# A minibinder against a mycobacterial AMP-binding protein

The target, an AMP-binding protein from Mycobacteriaceae, possibly one domain of it: MAETIQQLVLARATDDSIGLIYRGQTWTWRAHLAAAARHAAALIGIADPTRPLHVGTLLGNTPAMTTAMAAAAQGGYILCAINNTRRGEGLLRDIRKSDVQVLLVDAEHRPLIDAVDLPDVTVI

The starting binder, 94 residues long: MEDFINDSFLDLLIKHLMNRIPDISEEEVIELLEKVLKVKSEKALKKIKRRAKKLFKEKKIEYGNPNSAEPIDLEKEIRFILALALGGKIEIDD

Predicted complex (target, then binder):
Amino acid sequence: MAETIQQLVLARATDDSIGLIYRGQTWTWRAHLAAAARHAAALIGIADPTRPLHVGTLLGNTPAMTTAMAAAAQGGYILCAINNTRRGEGLLRDIRKSDVQVLLVDAEHRPLIDAVDLPDVTVI
Amino acid sequence: MEDFINDSFLDLLIKHLMNRIPDISEEEVIELLEKVLKVKSEKALKKIKRRAKKLFKEKKIEYGNPNSAEPIDLEKEIRFILALALGGKIEIDD
């Protein structure tokens, strides 16, 4: 049995069976994990190496969220899934407490943070 | 789901939760796994409880590198781990 999540990912990375389904669209495990690996490489590439690499998500239940989890598993950095049902000061407290360098935000949730100053966070 | 759940895999899941949330209680782990694994048999529930009890009794070793950030959606993380382990598919509904 695999002993780490990275071992599970490696076992699945060459699997050509369907691994992800969303609104009638399908992706094989191989394709999904390959895309996630590219995302992980990009995020590591922009990270400030003097800080721990924490990547936050403020995403709905979409392939972007699943991709973020697969990317973190492959890249070995910390994923902080920010509660997307929180608003206002509670949301800001969660983001600040997570100490993320990068916050991945979809269009649905972007307005929640547009009016807020997050000086140490790269919003993508 | 219940048919493939062995001690080693349960230990992997329980250890993952303990590493992600160092203060998580034994009861919270059991409730989360019962929900996510869709446990319906008393036999499967007893196995989950036995493994959780064992690992929480042995808790004197921190696993992983927890940070100040808390994972907010543990169910999604466990479902992702299940899909990786079983070769199943992740279906995202609206």
């Amino acid at each position: 049995m695999a002993e780490t999540i990275q071992q599970l990912v490696l076992a699945r990375a060459t699997d050509d069976s369907i691994g992800l389904i969303y609104r009638g669209q399908t992706w094989t495990w191989r394709a999904h994990l390959a895309a996630a690996a590219r995302h992980a490489a990009a995020l590591i590439g922009i990270a400030d190496p003097t800080r721990p690499l924490h990547v936050g998500t403020l995403l709905g239940n979409t392939p972007a969220m699943t991709t973020a989890m697969a990317a973190a598993a492959q890249g070995g950095y910390i994923l902080c899934a920010i509660n997307n049902t929180r608003r206002g000061e509670g949301l800001l407290r969660d983001i600040r407490k997570s100490d993320v360098q990068v916050l991945l935000v979809d269009a649905e949730h972007r307005p929640l943070i547009d009016a807020v100053d997050l000086p140490d966070v790269t919003v993508i | 789901m219940e048919d493939f759940i062995n001690d080693s895999f349960l230990d992997l899941l329980i250890k993952h939760l303990m590493n992600r949330i160092p203060d998580i209680s034994e009861e919270e782990v059991i409730e989360l796994l019962e929900k996510v694994l869709k446990v319906k048999s008393e036999k499967a529930l007893k196995k989950i409880k036995r493994r959780a009890k064992k690992l929480f009794k042995e808790k004197k070793i921190e696993y992983g590198n927890p940070n100040s950030a808390e994972p907010i959606d543990l169910e999604k993380e466990i479902r992702f781990i299940l899909a990786l382990a079983l070769g199943g598919k992740i279906e995202i509904d609206d």

The site on the target includes a helical surface bearing Ile5, Arg12, Trp29, His32 and Met69, a strand from Gly19 to Tyr22, and a strand and loop from Ile78 to Thr85. All structures and binding effects here are computed predictions, with no experimental measurement behind them.

Each design is compared with the baseline, the best design so far, which is replaced only when a design improves on it. Changed residues always belong to the binder. The starting binder has no reliably modelled position on the target, so its contacts are unknown.

## The binder's helices and tail

The first design changes Arg20 to Tyr and Ala83 to Tyr in the helices, and Ile92 to His and Asp94 to Gln in the tail. Against the baseline, it is predicted to be a poorer binder. Its placement is also uncertain, and no single change can be blamed.

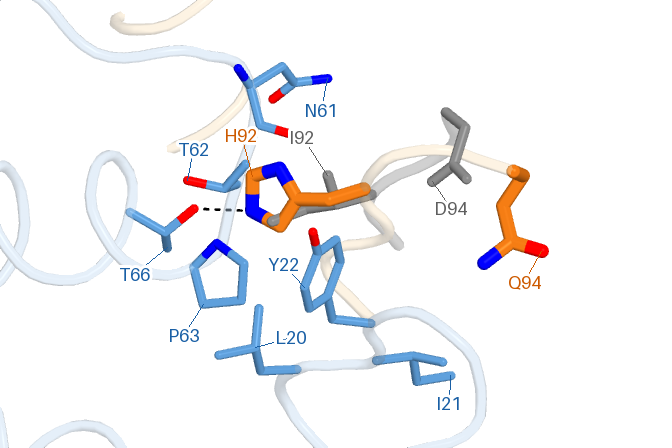
Ile92 to His and Asp94 to Gln near target Ile21, Tyr22 and Asn61, with old side chains gray, new ones orange and target residues blue. Each close-up shows one of several predicted models, with close polar atoms joined by dashes; the description keeps to bonds found in a majority of the models.

The next design changes Lys89 to Arg, keeping a positive charge in the loop before the binder's strand. This variant is expected to bind about as well as the baseline. It still has no dependable placement.

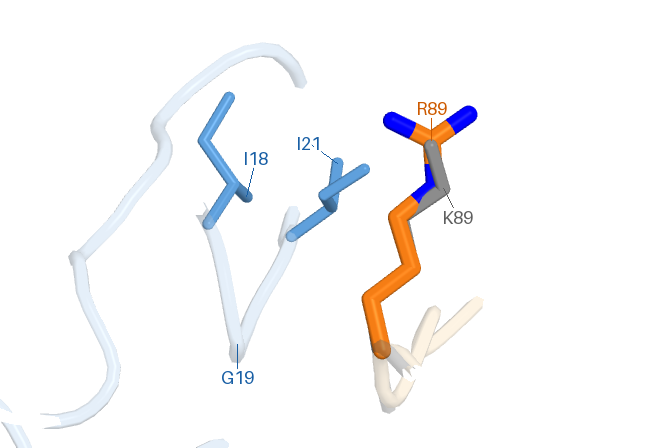
Lys89 to Arg beside target Ile18, Gly19 and Ile21.

Leu84 to Tyr puts an aromatic ring on the fourth helix. Predicted affinity roughly matches the baseline. With neither version reliably docked, this says little about what the position needs.

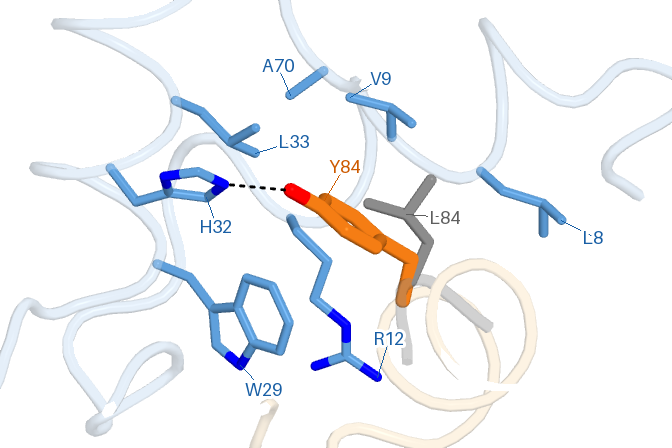
Leu84 to Tyr among target Leu8, Val9, Arg12, Trp29 and Leu33.

Another design combines Lys76 to Val, Leu86 to Met, Glu91 to Leu and Ile92 to Val, replacing two charges with hydrocarbon. Together they are predicted to leave binding about unchanged. The binder's position remains unresolved.

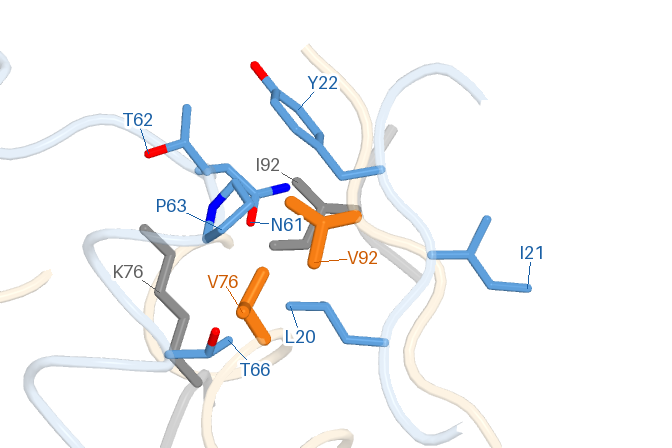
Ile92 to Val and Lys76 to Val, with target Leu20, Ile21, Tyr22 and Asn61.

## The loop before the fourth helix

Asn65 to Ala trims a polar loop residue to a methyl group. The variant is a stronger predicted binder and becomes the baseline. The complex now has a credible arrangement, in which Ala65 grazes target Ile78 and Cys80. A small nonpolar group may sit there more easily than an amide that must shed water, though such light contact explains little.

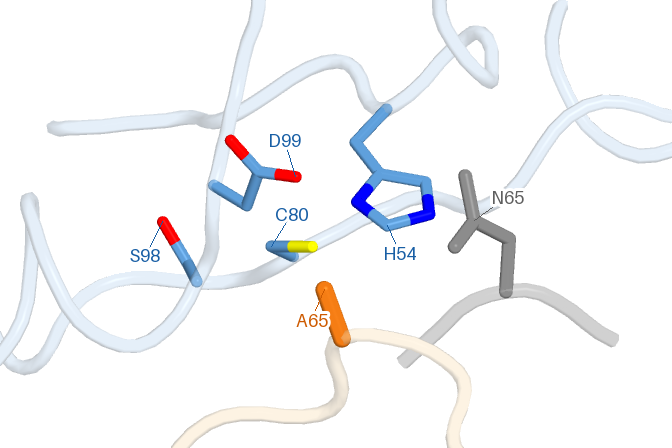
Asn65 to Ala near target His54, Cys80 and Ser98, with the old binder laid onto the new pose.

Asn67 rests against target Cys80, and Ser68 brushes target Ala81 and Asn83. With Asn67 to Leu and Ser68 to Asn, computed affinity stays near the baseline. Leu67 keeps the same partner, while Asn68 adds faint contacts with target Asp94 and Lys97. Binder Leu12 loses target Ile5, so small gains and losses may cancel.

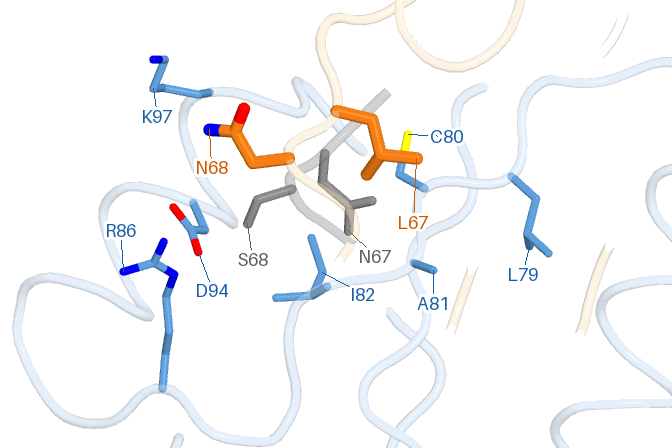
Ser68 to Asn and Asn67 to Leu along target Cys80, Ala81, Asp94 and Lys97.

## The aromatic site near target Trp29

Phe80 lies against target Met69 and Ala70. Changing Phe80 to Tyr is predicted to make a better binder, and the change is carried forward. The ring keeps both partners, adds target Trp29 and Thr66, and hydrogen-bonds to target His32. Binder Leu84 also reaches target Leu33. Tyrosine probably suits this site because it preserves the nonpolar packing while offering a hydroxyl to the histidine.

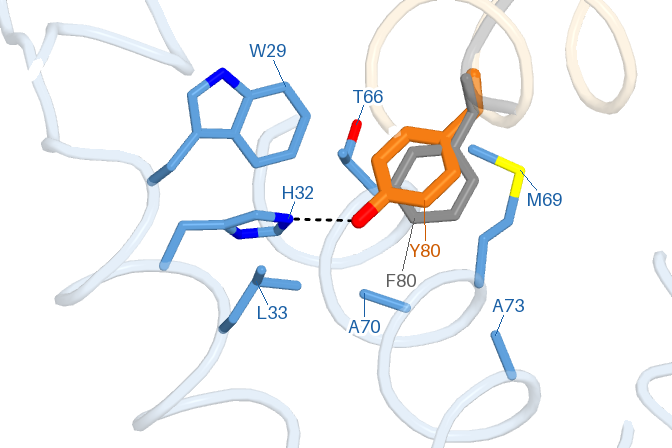
Phe80 to Tyr among target Trp29, His32, Thr66, Met69 and Ala70.

## The turn, the strand and the adjoining helix

Lys89 contacts target Ile18 and Ile21. As a variant of the baseline, Lys89 to Pro is modelled as an equally effective binder. Proline keeps both contacts, and a backbone hydrogen bond to target Trp29 shifts from binder Gly88 to Gly87. The lysine's charge appears dispensable beside these nonpolar partners.

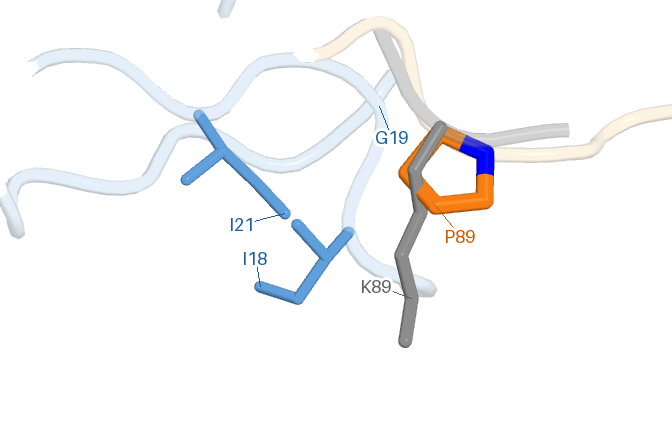
Lys89 to Pro beside target Ile18, Gly19 and Ile21.

Gly87 lightly touches target Arg12, Asp15, Ser17 and Trp29. With Gly87 to Gln, predicted affinity falls below the baseline. The glutamine settles against target Arg12, but binder Ala85 loses its backbone hydrogen bond to that arginine. Binder Leu84 and Ile72 also lose target Leu33 and Ala81, respectively. Despite added contacts in the tail, the turn seems to need glycine's small size or backbone freedom.

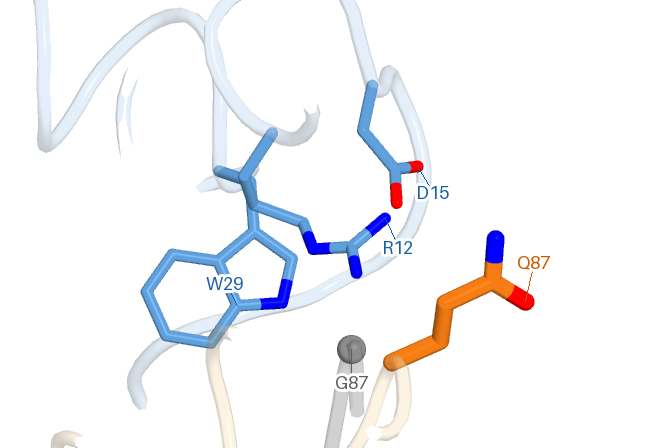
Gly87 to Gln near target Arg12, Asp15 and Trp29.

The binder's terminal Asp94 touches and hydrogen-bonds to target Tyr22 and forms a salt bridge with target Arg23. Asp94 to Trp is predicted to leave binding essentially unchanged. Tryptophan finds no lasting partner, and binder Asp93 loses its backbone bond to target Asn61. Polar contacts at an exposed chain end compete with water, which may explain their small net value.

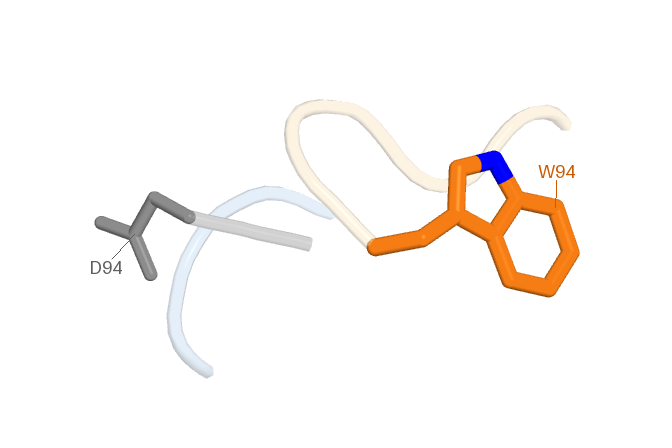
Asp94 to Trp, with the old binder laid onto the new pose and no target residue close enough to draw.

Ile92 makes a backbone hydrogen bond with target Ile21 and nestles against target Tyr22, Asn61, Thr62 and Pro63. The Ile92 to Leu variant is an equally good binder in the prediction. Leucine keeps all of this except the Asn61 contact, while a few contacts trade elsewhere. Either isomer apparently fills the space well enough.

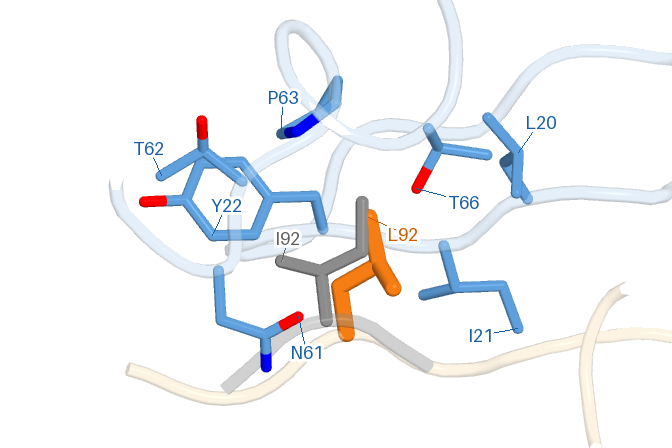
Ile92 to Leu among target Ile21, Tyr22, Asn61, Thr62 and Pro63.

The next design changes Tyr80 to Phe, Leu84 to Gly, Ile90 to Val and Ile92 to Tyr. In the baseline, Tyr80 bonds to target His32, and Leu84 sits among target Leu8, Val9, Arg12, Trp29 and Leu33. Ile90 and Ile92 pair with the target strand at Gly19 and Ile21. Predicted affinity drops far below the baseline, and the binder no longer docks reliably. Phe80 allowed docking earlier, so losing the leucine or crowding the strand may contribute, but the changes cannot be separated.

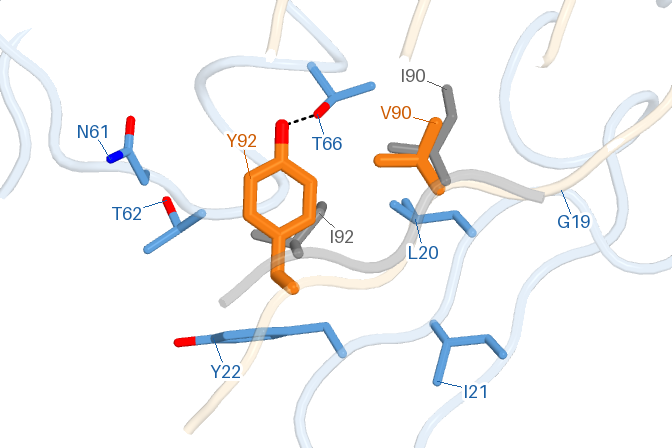
Ile92 to Tyr and Ile90 to Val along target Gly19, Leu20, Ile21 and Tyr22.

Glu91 leans on target Ile21. Reversing its charge, with Glu91 to Lys, is predicted to leave the binder about as effective as the baseline. Lysine only skims that isoleucine, and binder Ile72 loses target Ala81. Neither charge has a partner here, which probably accounts for the tolerance.

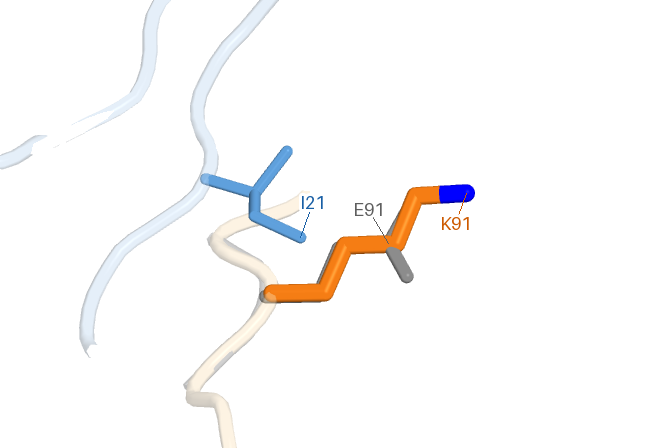
Glu91 to Lys beside target Ile21.

Tyr80, Ala83 and Leu84 all touch target Trp29, while Ile92 lies by target Tyr22. The variant combining Tyr80 to Thr, Ala83 to Gly, Leu84 to Lys and Ile92 to Met is a far weaker predicted binder. Its placement becomes uncertain. Removing a ring, loosening the helix and putting charge into a largely nonpolar patch could each contribute.

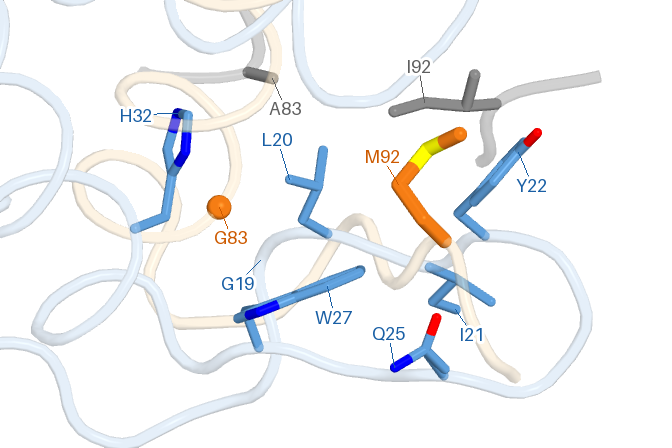
Ile92 to Met and Ala83 to Gly near target Leu20, Ile21, Tyr22 and His32, with the variant laid onto the earlier design's pose.

Ile81, on the same helix, presses against target Ile5. With Ile81 to Ala, computed affinity decreases. Alanine only just reaches target Ile5 and Leu8. Binder Lys76 gains target Asn61, but binder Leu84 and Ile72 lose target Leu33 and Ala81, respectively. The larger side chain probably fills space that helps seat the helix.

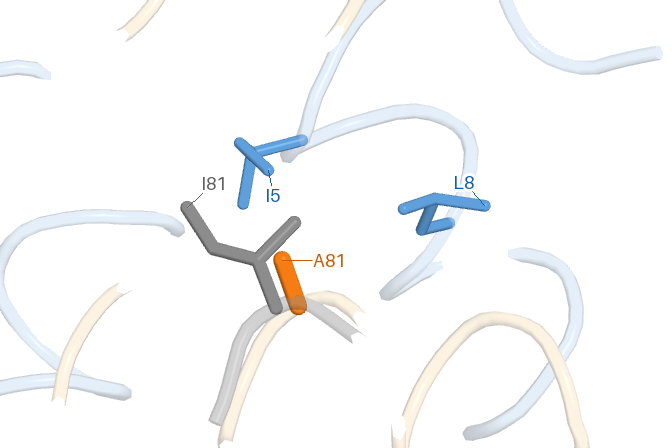
Ile81 to Ala facing target Ile5 and Leu8.

## The loops and the rim of the interface

Asp73 has no persistent target partner, and Lys89 touches target Ile18 and Ile21. Asp73 to Gln with Lys89 to Pro is predicted to give a much better binder, and both changes enter the baseline. Gln73 brushes target Met65, and Pro89 keeps target Ile18. Binder Glu70 gains hydrogen bonds to target Asn83 and Thr85, although a few contacts disappear elsewhere.

Proline alone made little difference on the same baseline, which points to Gln73, by itself or in concert with the proline. Removing a negative charge near Glu70 may let that loop settle against the target.

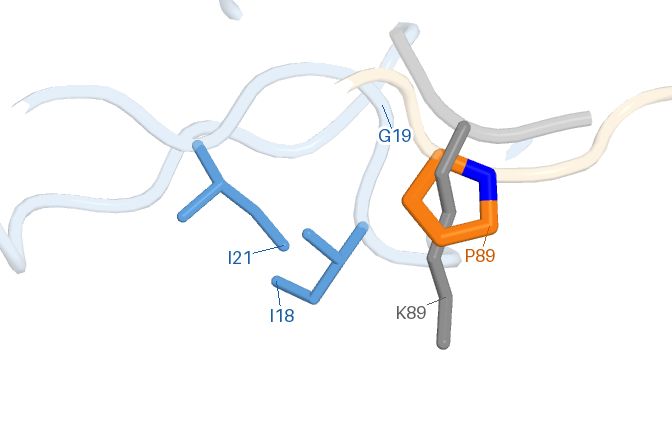
Lys89 to Pro, with target Ile18, Gly19 and Ile21.

Asp93 hydrogen-bonds through its backbone to target Asn61. The Asp93 to Ile variant is expected to bind more weakly than the baseline. That bond survives and binder Pro89 gains target Gly19, but binder Glu70 loses its hold on target Thr85. Isoleucine finds no packing partner, so it may simply expose hydrocarbon to water; the local contacts do not explain the decline.

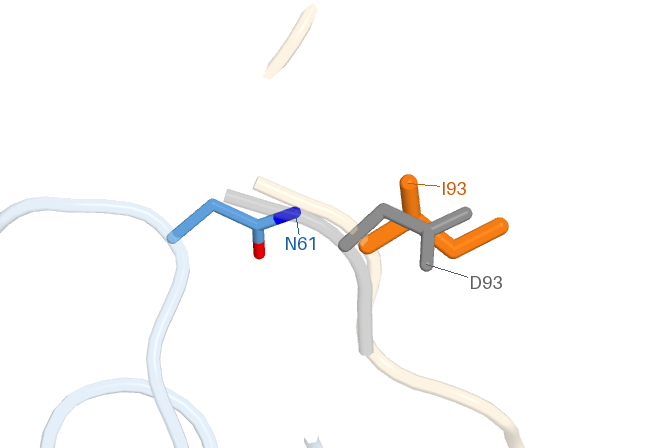
Asp93 to Ile beside target Asn61.

Another design changes Arg20 to Gln, Asn67 to Gly, Glu70 to Asn and Gly88 to Lys. Beforehand, Arg20 touches target Ala81 and bonds to its backbone, and Glu70 bonds to target Asn83 and Thr85. Asn67 has no regular partner, and Gly88 skims target Ile18, Gly19 and Trp29. Predicted affinity increases, and all four changes are kept.

Gln20 now bonds to the backbone of target Leu79, and Asn70 to target Asn83 and Asn84. Gly67 and Lys88 make only light contacts, and binder Gly87 loses its bond to target Trp29. The unchanged binder Ser68 gains backbone hydrogen bonds with target Ala81 and Asn83. Closer pairing of the two backbones is a plausible cause, though no one change can claim it.

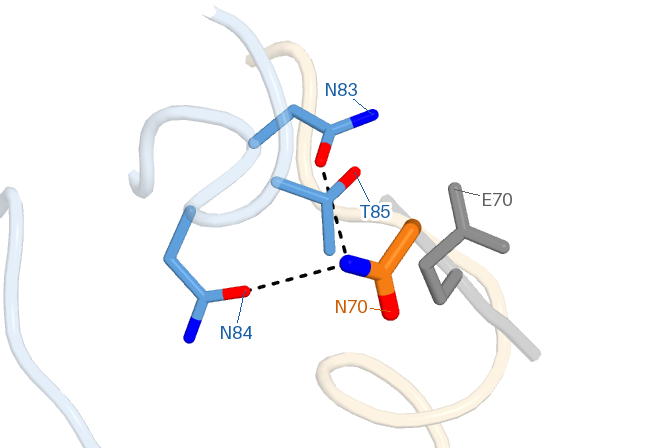
Glu70 to Asn beside target Asn83, Asn84 and Thr85.

Lys60 sits in a loop with no sustained target contact. Lys60 to Glu is predicted to make a poorer binder than the baseline. Glutamate has no steady partner either, so the contacts offer no explanation.

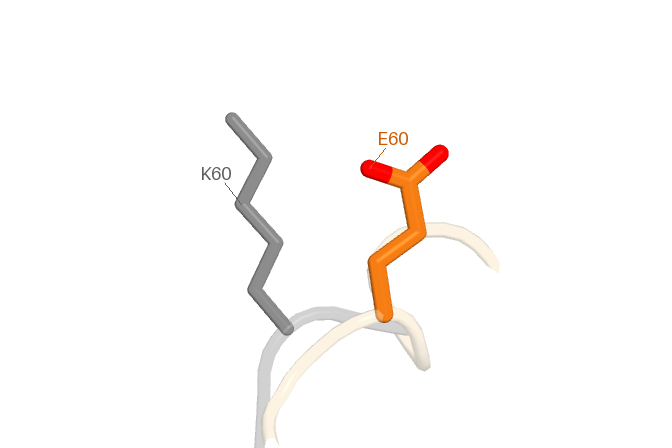
Lys60 to Glu, with no target residue close enough to draw.

## What the target asks of a binder

The best design carries Gln20, Ala65, Gly67, Asn70, Gln73, Tyr80, Lys88 and Pro89. It has a confidently modelled interface and is predicted to bind far better than the start.

Its sequence: MEDFINDSFLDLLIKHLMNQIPDISEEEVIELLEKVLKVKSEKALKKIKRRAKKLFKEKKIEYGAPGSANPIQLEKEIRYILALALGKPIEIDD

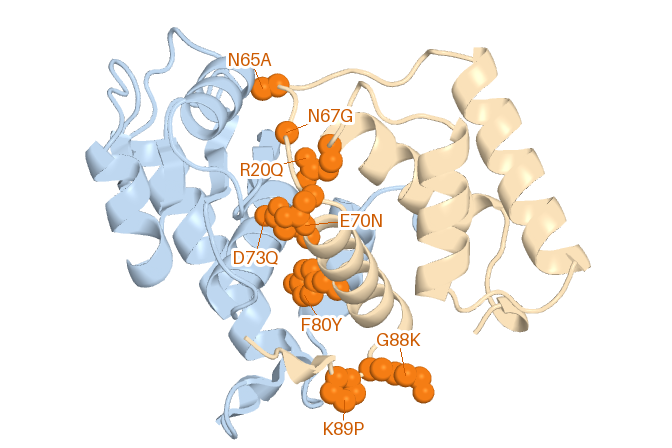
The whole final complex, with the target pale blue, the binder pale orange and side chains that differ from the start as orange spheres.

The predictions favor a largely nonpolar face on the binder's fourth helix. Tyrosine at 80 packs by target Trp29 and Met69 while bonding to target His32. Position 81 needs more bulk than alanine against target Ile5, and Leu84 fills the patch between target Val9, Trp29 and Leu33.

They also favor backbone pairing on both sides of that helix. Binder Ile90 and Ile92 align with target Gly19 and Ile21, with leucine an acceptable substitute at 92. Binder Ser68 and Ala69 pair with the stretch from target Ala81 to Asn83. Nearby, the favored design has a small alanine at 65 and neutral amides at 70 and 73, which in the final model both hydrogen-bond to the target loop around Asn84.

Binder positions 89, 91 and 94 tolerate the substitutions tried. The predictions argue against glutamine in place of Gly87, isoleucine at 93, glutamate at 60, and combined changes that strip the helix of its nonpolar side chains while altering the strand.